The starting design is an antibody Fv directed at the bacterial propanediol utilization protein PduA.

Target: MAKVSEALGMIETKGFISLVEACDAMMKAANVQFMGWDKVGSGLCSAFVTGDVAAVKAATDAGAAAAGRVGEVVSVQVIPRPHEDIAKILKTPPAKK

Starting design: VH: EVQLVQSGAEVKKPGESLNISCKASGYTFTKYVMAWVRQLPGKGLEWMGIILPANSNARYSPSFQGQVTISADKSISTAYLQWRSLKASDSAVYYCARADDSDFRYDLWGRGTLVTVSS VL: QSVLTQPPSVSGAPGQRVTISCAGSSSNLDDGALVYWYQQLPGTAPKLLIYGNDKRASGVPDRFSGSKSGTSASLAITGLQAEDEADYYCQSLVISVNFYQVFGTGTKVTVL

Here is the predicted structure of the unmutated complex.
Amino acid sequence: MAKVSEALGMIETKGFISLVEACDAMMKAANVQFMGWDKVGSGLCSAFVTGDVAAVKAATDAGAAAAGRVGEVVSVQVIPRPHEDIAKILKTPPAKK
Amino acid sequence: EVQLVQSGAEVKKPGESLNISCKASGYTFTKYVMAWVRQLPGKGLEWMGIILPANSNARYSPSFQGQVTISADKSISTAYLQWRSLKASDSAVYYCARADDSDFRYDLWGRGTLVTVSS
Amino acid sequence: QSVLTQPPSVSGAPGQRVTISCAGSSSNLDDGALVYWYQQLPGTAPKLLIYGNDKRASGVPDRFSGSKSGTSASLAITGLQAEDEADYYCQSLVISVNFYQVFGTGTKVTVL
């Protein structure tokens, strides 16, 4: 019985302005679920989405492009098969519809 | 010195247009977010919306979408709040406030602009 | 519409502890939202007290503290002083499909 794996996408920006633009673009570009965001420190912010690997990659590409137009994107990560405990580490429950 | 200077009090009639201003000085205008906040007489604070002066992208509270226009002129470090047609219910104090982009905190406020709309 | 609900007033004697609740919903004060607190003295602009749920702004005494749990947040003022008599507002920041912020209804703190 195969479990549908959800990929995890993450964008890290300098400051909230770039993160807001990233989140808007990620959610509009693909069928992904907003998982949450976290402030990492020193003005760094991260946002997380889940969904199919292809959807997550499309979302993070669009999000990074949008964020890069207004500020600095520090990193973009796609984890195709995240460990089940990743949601617990983020301290933010997945966003609901 | 770091400050926000708002335009002076306004007395208007219903149906008139209005543009009030908030001039920033002492910091790099385009590196911060500027918000507008309404306070009706004897009431609490209401977040109206924000603008990112660097690209003029504005976002509004659902309650104010279509009611006002928020804009900025980065060449003179000034944000604006505009009405095309004032209503008596627009009588309030309007604050501008700067948000720090790293924690999105409103740590600098203007002194407010009193707008009175009456016949 | 969605608002953050605060008690209209709370009171305490000098030296006492008072708390101000800020009740929201999953749409305006979810686990991912950031909560802020502002003090407004009569006739003045608001002043930031707490940001990011529990961090004090520069120059704010440590007798002010913030916390957040579920869809609620709280401001505590210990060692209540006469100068603390003011209106207090919570505010939430929600980063989602539509960025926006919501203020609470406000609480008048009276020092007896």
């Amino acid at each position: 019985m195969a479990k549908v794996s959800e990929a995890l996408g993450m964008i890290e920006t300098k400051g909230f302005i770039s993160l807001v633009e990233a989140c808007d673009a990620m959610m509009k570009a693909a069928n992904v679920q907003f998982m949450g965001w976290d402030k990492v420190g020193s003005g760094l912010c991260s946002a997380f989405v889940t969904g199919d690997v292809a959807a997550v990659k499309a979302a993070t590409d669009a999000g990074a492009a949008a964020a890069g137009r207004v500020g600095e994107v520090v990193s973009v990560q796609v984890i195709p098969r995240p460990h089940e405990d990743i949601a617990k580490i983020l301290k933010t429950p997945p966003a609901k519809k | 010195e770091v400050q926000l200077v708002q335009s002076g009090a306004e007395v208007k009639k219903p149906g008139e247009s209005l543009n009030i201003s908030c001039k920033a000085s002492g910091y790099t205008f385009t590196k911060y977010v500027m918000a507008w906040v309404r306070q009706l007489p004897g009431k609490g604070l209401e977040w109206m919306g924000i603008i990112l002066p660097a690209n003029s992208n504005a976002r509004y509270s659902p309650s104010f979408q279509g009611q006002v226009t928020i804009s900025a002129d980065k060449s003179i470090s000034t944000a604006y709040l505009q009405w095309r047609s004032l209503k008596a219910s627009d009588s309030a104090v309007y604050y501008c406030a700067r948000a720090d982009d790293s924690d999105f905190r409103y740590d600098l406020w203007g002194r407010g602009t009193l707008v009175t709309v009456s016949s | 519409q969605s608002v953050l609900t605060q008690p209209p007033s709370v009171s305490g004697a000098p030296g006492q502890r008072v708390t101000i609740s800020c009740a929201g919903s999953s749409s305006n004060l979810d686990d991912g939202a950031l909560v802020y607190w502002y003090q407004q003295l009569p006739g003045t602009a608001p002043k930031l007290l707490i940001y990011g749920n529990d961090k004090r702004a520069s120059g704010v005494p440590d007798r002010f503290s913030g916390s957040k749990s579920g869809t609620s947040a709280s401001l505590a003022i210990t060692g209540l002083q006469a100068e603390d008599e003011a209106d207090y507002y919570c505010q939430s920041l929600v980063i989602s499909v539509n960025f926006y912020q919501v203020f609470g209804t406000g609480t008048k703190v009276t020092v007896l």

All structures and outcomes here are computed, and none has been confirmed by experiment. Binder residues are marked HC (heavy chain) or LC (light chain), and unmarked residues belong to the target. Numbering runs sequentially along each chain.

The HC loops sit against I17, V20, E21 and V70, with HC D101 hydrogen bonding to the backbone of F16 and I17. The LC loops cover W37, and both chains meet at F16.

## LC position 36

LC Y36 has no consistent target contact. What's the verdict on Y to K at position 36? Unfavourable, with weaker predicted binding, so the tyrosine stays. The variant cannot be placed reliably on the target, and contacts do not explain the loss.

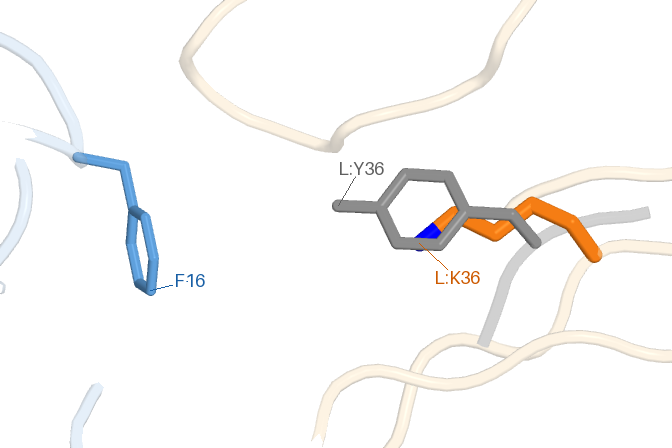
Y to K at LC position 36 near F16, with the old side chain gray, the new one orange and target residues blue. Only one of the repeated predictions is pictured each time, with dashes for its possible hydrogen bonds; the text goes by what most predictions agree on, which may be fewer bonds.

## HC positions 101 and 102, LC position 96

Besides its backbone bonds, HC D101 rests against G15 and I17. HC S102 grazes the target, and LC S96 has no regular partner. Do D to Y at HC position 101, S to A at HC position 102 and S to P at LC position 96 weaken binding? Yes, in the prediction they do, and they are dropped. No dependable pose emerges. Losing the aspartate's hydrogen bonds is a plausible cause, though no substitution is isolated.

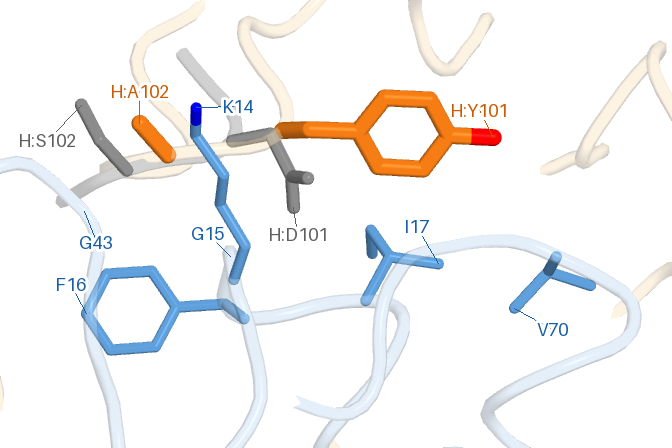
D to Y at HC position 101 and S to A at HC position 102, near G15, F16 and I17.

## HC position 104

HC F104 lies against F16. Does F to Y at position 104 disrupt association with the target? Yes, modelled association is disrupted, and phenylalanine remains. The pose is uncertain, but the added hydroxyl may suit this nonpolar contact poorly.

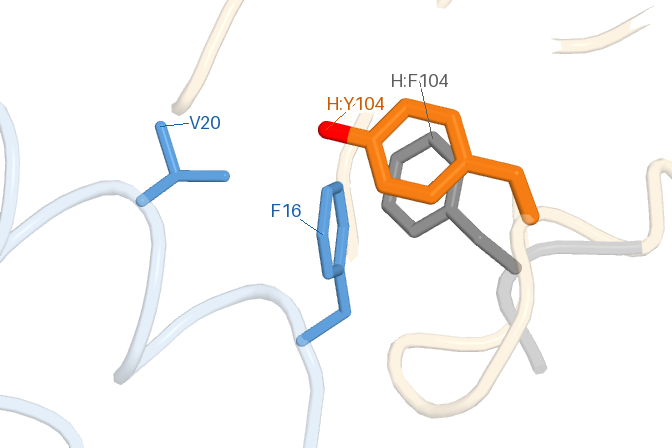
F to Y at HC position 104, with F16 and V20.

## LC position 96

LC S96 lacks a steady partner. How should S to G at position 96 rank against the best design so far? Above it in predicted binding, so it is kept. The glycine only brushes C23 and F34, while HC R59 gains contact with D24. A more flexible loop may let the binder settle better.

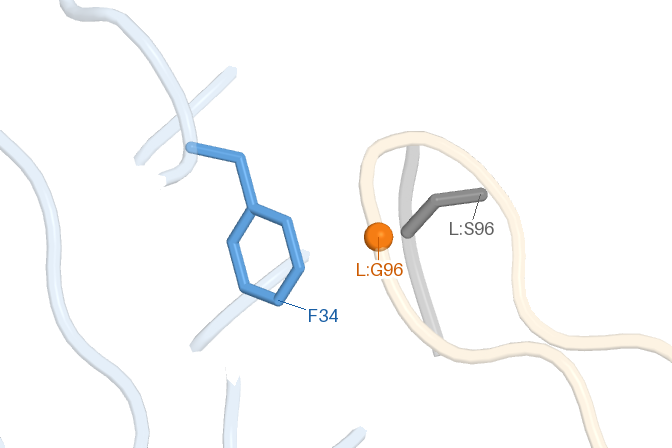
S to G at LC position 96, beside F34.

## LC position 93

LC L93 touches F16. What's the verdict on L to I at position 93? Neutral: predicted binding is unchanged, and leucine stays. Isoleucine also meets F16, and LC L34 gains contact with K39. Either hydrophobic shape seems to serve.

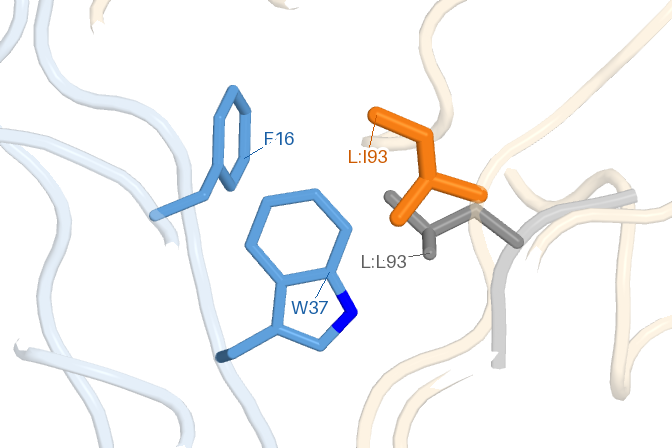
L to I at LC position 93, with F16 and W37.

## HC position 103

HC D103 skims F16 and K39. Does D to Y at position 103 weaken binding? No, it strengthens predicted binding and is carried forward. The tyrosine lies against K39, although HC R59 loses contact with V20. The ring probably offers a broad surface for the lysine's hydrocarbon stem.

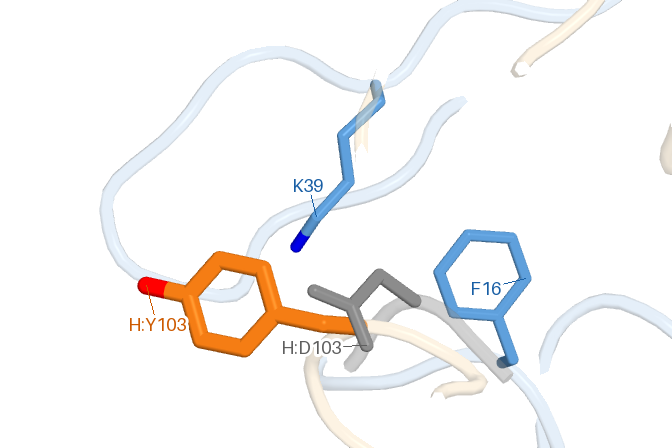
D to Y at HC position 103, with F16 and K39.

## LC position 97

LC V97, initially against M27, now has no lasting contact. Does V to P at position 97 disrupt association? No, computed association is promoted, and proline is adopted. Its ring nestles against F34, adding nonpolar contact and perhaps steadying the loop.

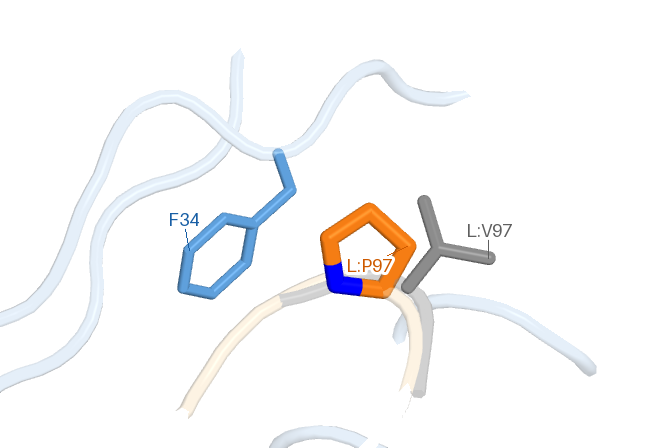
V to P at LC position 97, beside F34.

## HC position 102, LC position 100

HC S102 hydrogen bonds to K39 through its backbone, while LC Y100 has no regular partner. How should S to D at HC position 102 with Y to K at LC position 100 rank? Level with the best design so far in predicted binding, so neither is kept. The aspartate adds a salt bridge to K39 and hydrogen bonds to S42 and the G43 backbone. The cost of shedding water, or the new lysine, may cancel these gains.

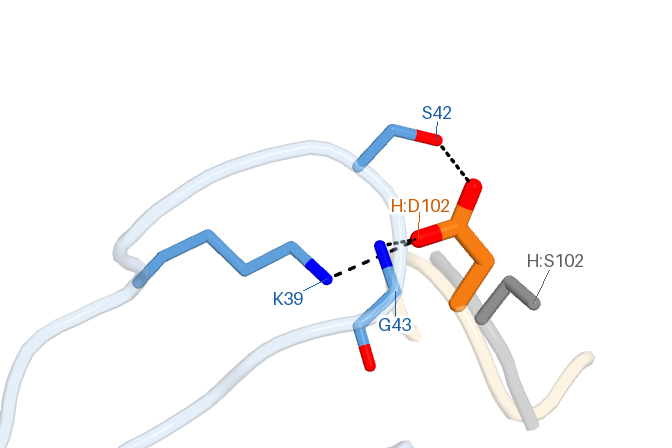
S to D at HC position 102, with K39, S42 and G43.

## LC positions 32, 95 and 97

LC G32 grazes W37, LC I95 contacts F16, L19 and W37, and LC P97 meets F34. What's the verdict on G to T at position 32, I to Y at position 95 and P to L at position 97? Strongly unfavourable, with much weaker predicted binding, and all are discarded. The variant has no trustworthy pose. Three larger side chains may together overcrowd this patch.

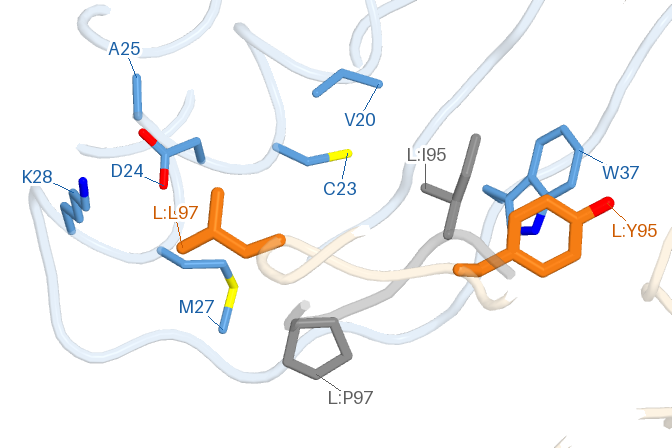
I to Y at LC position 95 and P to L at LC position 97, overlaid on the earlier pose near C23, M27 and W37.

## HC position 55, LC position 32

HC N55 hydrogen bonds to E21 and touches V70, while LC G32 skims W37. Do N to S at HC position 55 and G to S at LC position 32 weaken binding? No, they are predicted to strengthen it, and both are kept. HC S55 retains the E21 bond, and LC S32 rests on W37 and bonds to its backbone. HC L52, HC A54 and HC N57 gain contacts with V20, V70 and D24 respectively. Either substitution could underlie the closer fit.

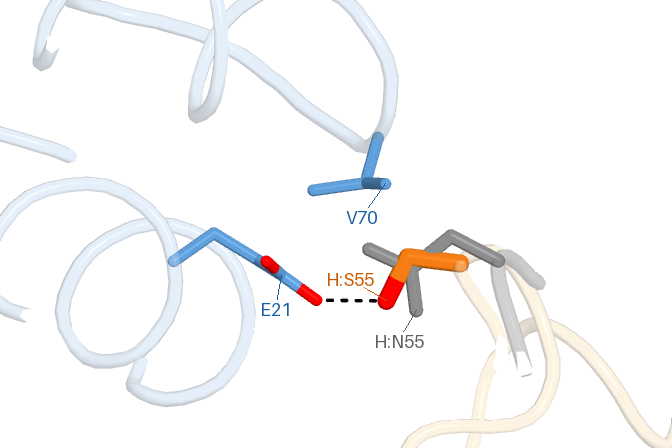
N to S at HC position 55, with E21 and V70.

## HC position 103 again

HC Y103 lies against K39 and now hydrogen bonds to S42. Does Y to H at position 103 disrupt association? No, modelled association is unaffected, and tyrosine stays. Histidine only brushes F16 and K39, so tyrosine's earlier gain may owe more to replacing aspartate with a neutral ring than to particular contacts.

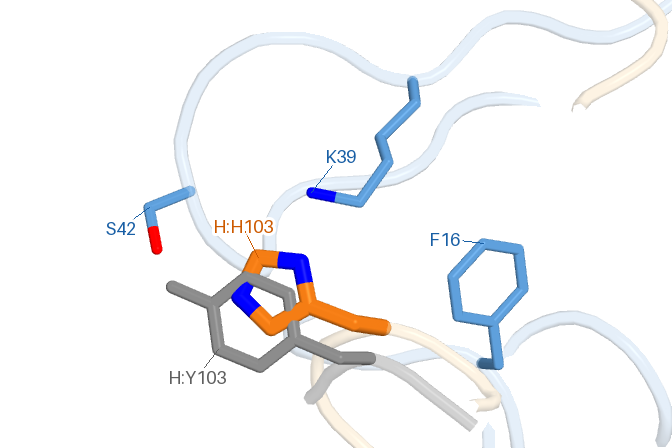
Y to H at HC position 103, with F16, K39 and S42.

## HC positions 54 and 102, LC position 95

HC A54 touches V70, and HC S102 grazes F16, K39 and G43. LC I95 contacts F16, F34 and W37, with a backbone hydrogen bond to W37. How should A to I at HC position 54, S to E at HC position 102 and I to V at LC position 95 rank together? Above the best design so far in predicted binding, and all carry forward. HC I54 meets V70, the backbone of HC E102 bonds to K39, and LC V95 keeps F34 and W37. Better nonpolar fit may help, but the credit cannot be divided.

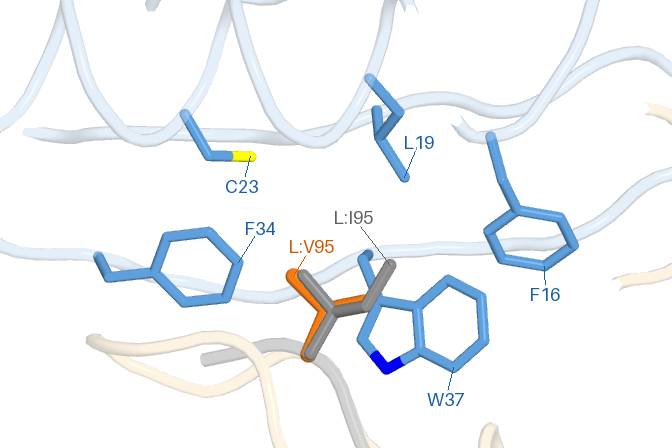
I to V at LC position 95, with F16, F34 and W37.

## LC position 30

LC D30 makes no persistent contact. What's the verdict on D to N at position 30? Neutral, with computed binding unchanged, so aspartate remains. Asparagine just reaches T92, suggesting that charge matters little at this edge.

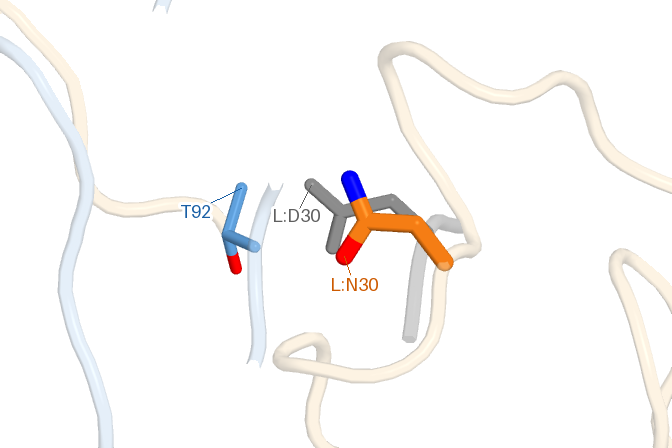
D to N at LC position 30, beside T92.

## HC position 59

HC R59 touches V20 and forms a salt bridge with D24, but sits near the positive K28. Does R to S at position 59 weaken binding? No, predicted binding looks unaffected, and arginine stays. Serine scarcely reaches V20, and HC N57 loses its E21 bond. Relief from repulsion may offset the lost attractions.

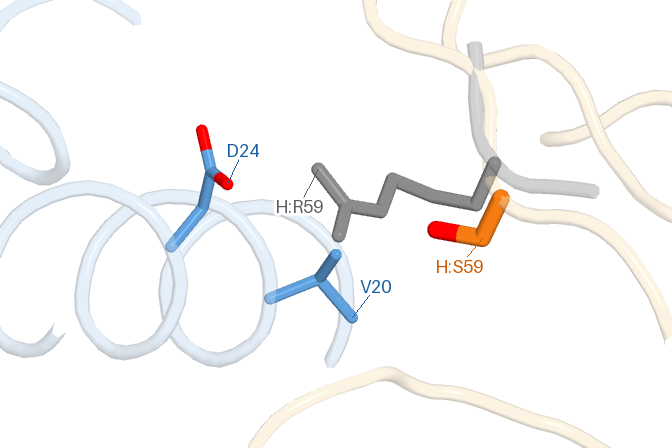
R to S at HC position 59, with V20 and D24.

## HC position 32

HC Y32 brushes I17. Does Y to E at position 32 disrupt association? No, it is expected to be unaffected, and tyrosine is retained. Glutamate's contact is equally slight, which may explain the tolerance, even though HC N57 loses its D24 bond and LC L34 its F16 contact.

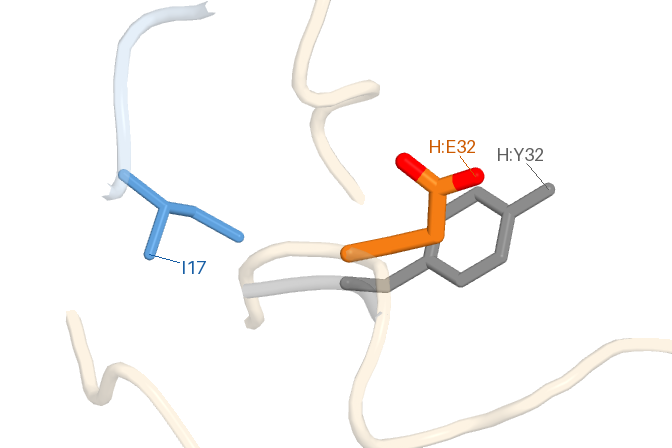
Y to E at HC position 32, beside I17.

## HC positions 57 and 104

HC N57 hydrogen bonds to E21 and D24, and HC F104 rests on F16. How should N to R at position 57 with F to V at position 104 rank? Far below the best design so far in predicted binding, so both are dropped. Arginine forms salt bridges with both acids but approaches K28, valine still meets F16, and the binder shifts. Repulsion, arginine's bulk or the missing aromatic ring could each contribute.

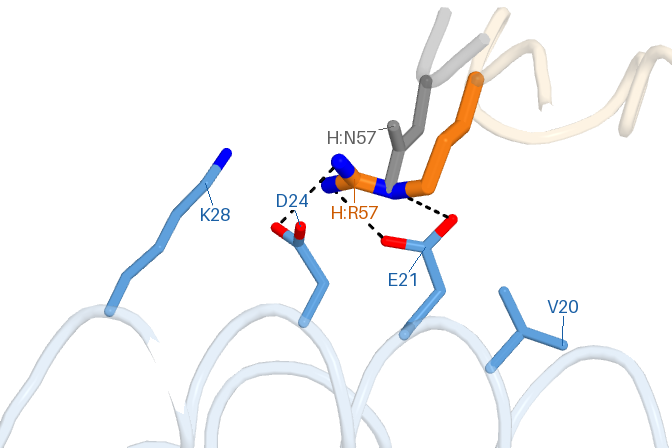
N to R at HC position 57, with E21, D24 and K28.

## HC positions 52 and 55, LC position 33

HC L52 spans I17, V20 and E21, HC S55 bonds to E21, and LC A33 grazes W37. What's the verdict on L to P at HC position 52, S to K at HC position 55 and A to G at LC position 33? Unfavourable, with weaker modelled binding, and none is kept. Proline retains only I17, lysine skims R69 and V70, and glycine still grazes W37. HC N57 loses both hydrogen bonds. These losses probably outweigh gains elsewhere, including a salt bridge from HC R59 to E21.

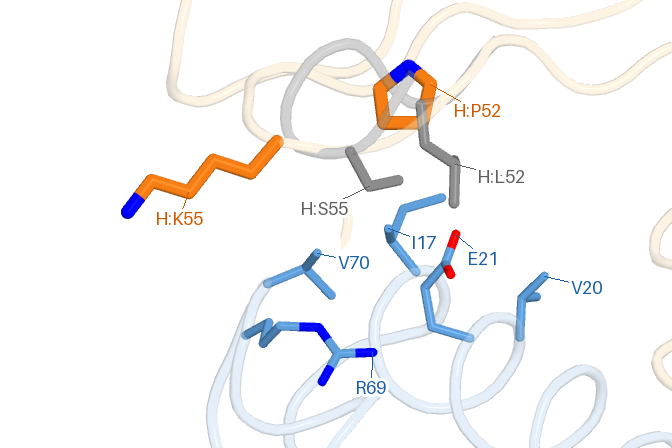
L to P at HC position 52 and S to K at HC position 55, near I17, E21, R69 and V70.

## What PduA wants from a binder

The best design overall: VH: EVQLVQSGAEVKKPGESLNISCKASGYTFTKYVMAWVRQLPGKGLEWMGIILPISSNARYSPSFQGQVTISADKSISTAYLQWRSLKASDSAVYYCARADDEYFRYDLWGRGTLVTVSS VL: QSVLTQPPSVSGAPGQRVTISCAGSSSNLDDSALVYWYQQLPGTAPKLLIYGNDKRASGVPDRFSGSKSGTSASLAITGLQAEDEADYYCQSLVVGPNFYQVFGTGTKVTVL

It carries HC I54, HC S55, HC E102, HC Y103, LC S32, LC V95, LC G96 and LC P97. Its predicted binding is far better than the starting design's, and its interface is modelled with confidence.

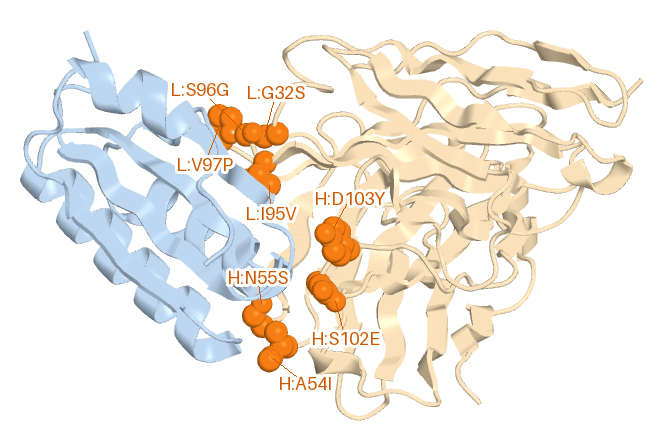
The final complex, with the target pale blue, the binder pale orange and substituted side chains as orange spheres.

The predictions favor nonpolar cover for the target's aromatic residues: HC F104 on F16, LC L34 and LC L93 on F16 and W37, and LC V95 on F34 and W37. Nearby, they prefer glycine at LC position 96 and proline at LC position 97. Aliphatic side chains at HC positions 33, 52 and 54 cover I17, V20 and V70.

Compact polar residues supply the favored hydrogen bonds: HC D101 and LC S32 to the target's backbone, HC S55 to E21, and HC N57 to E21 and D24. Beside K39, HC position 103 does better with a ring than with aspartate.

The predictions disfavor lysine at LC position 36 and tyrosine at HC position 104. Combined substitutions also caution against replacing HC D101, enlarging several LC residues around W37, or disturbing the contacts around E21. Added salt bridges do not guarantee better predicted binding.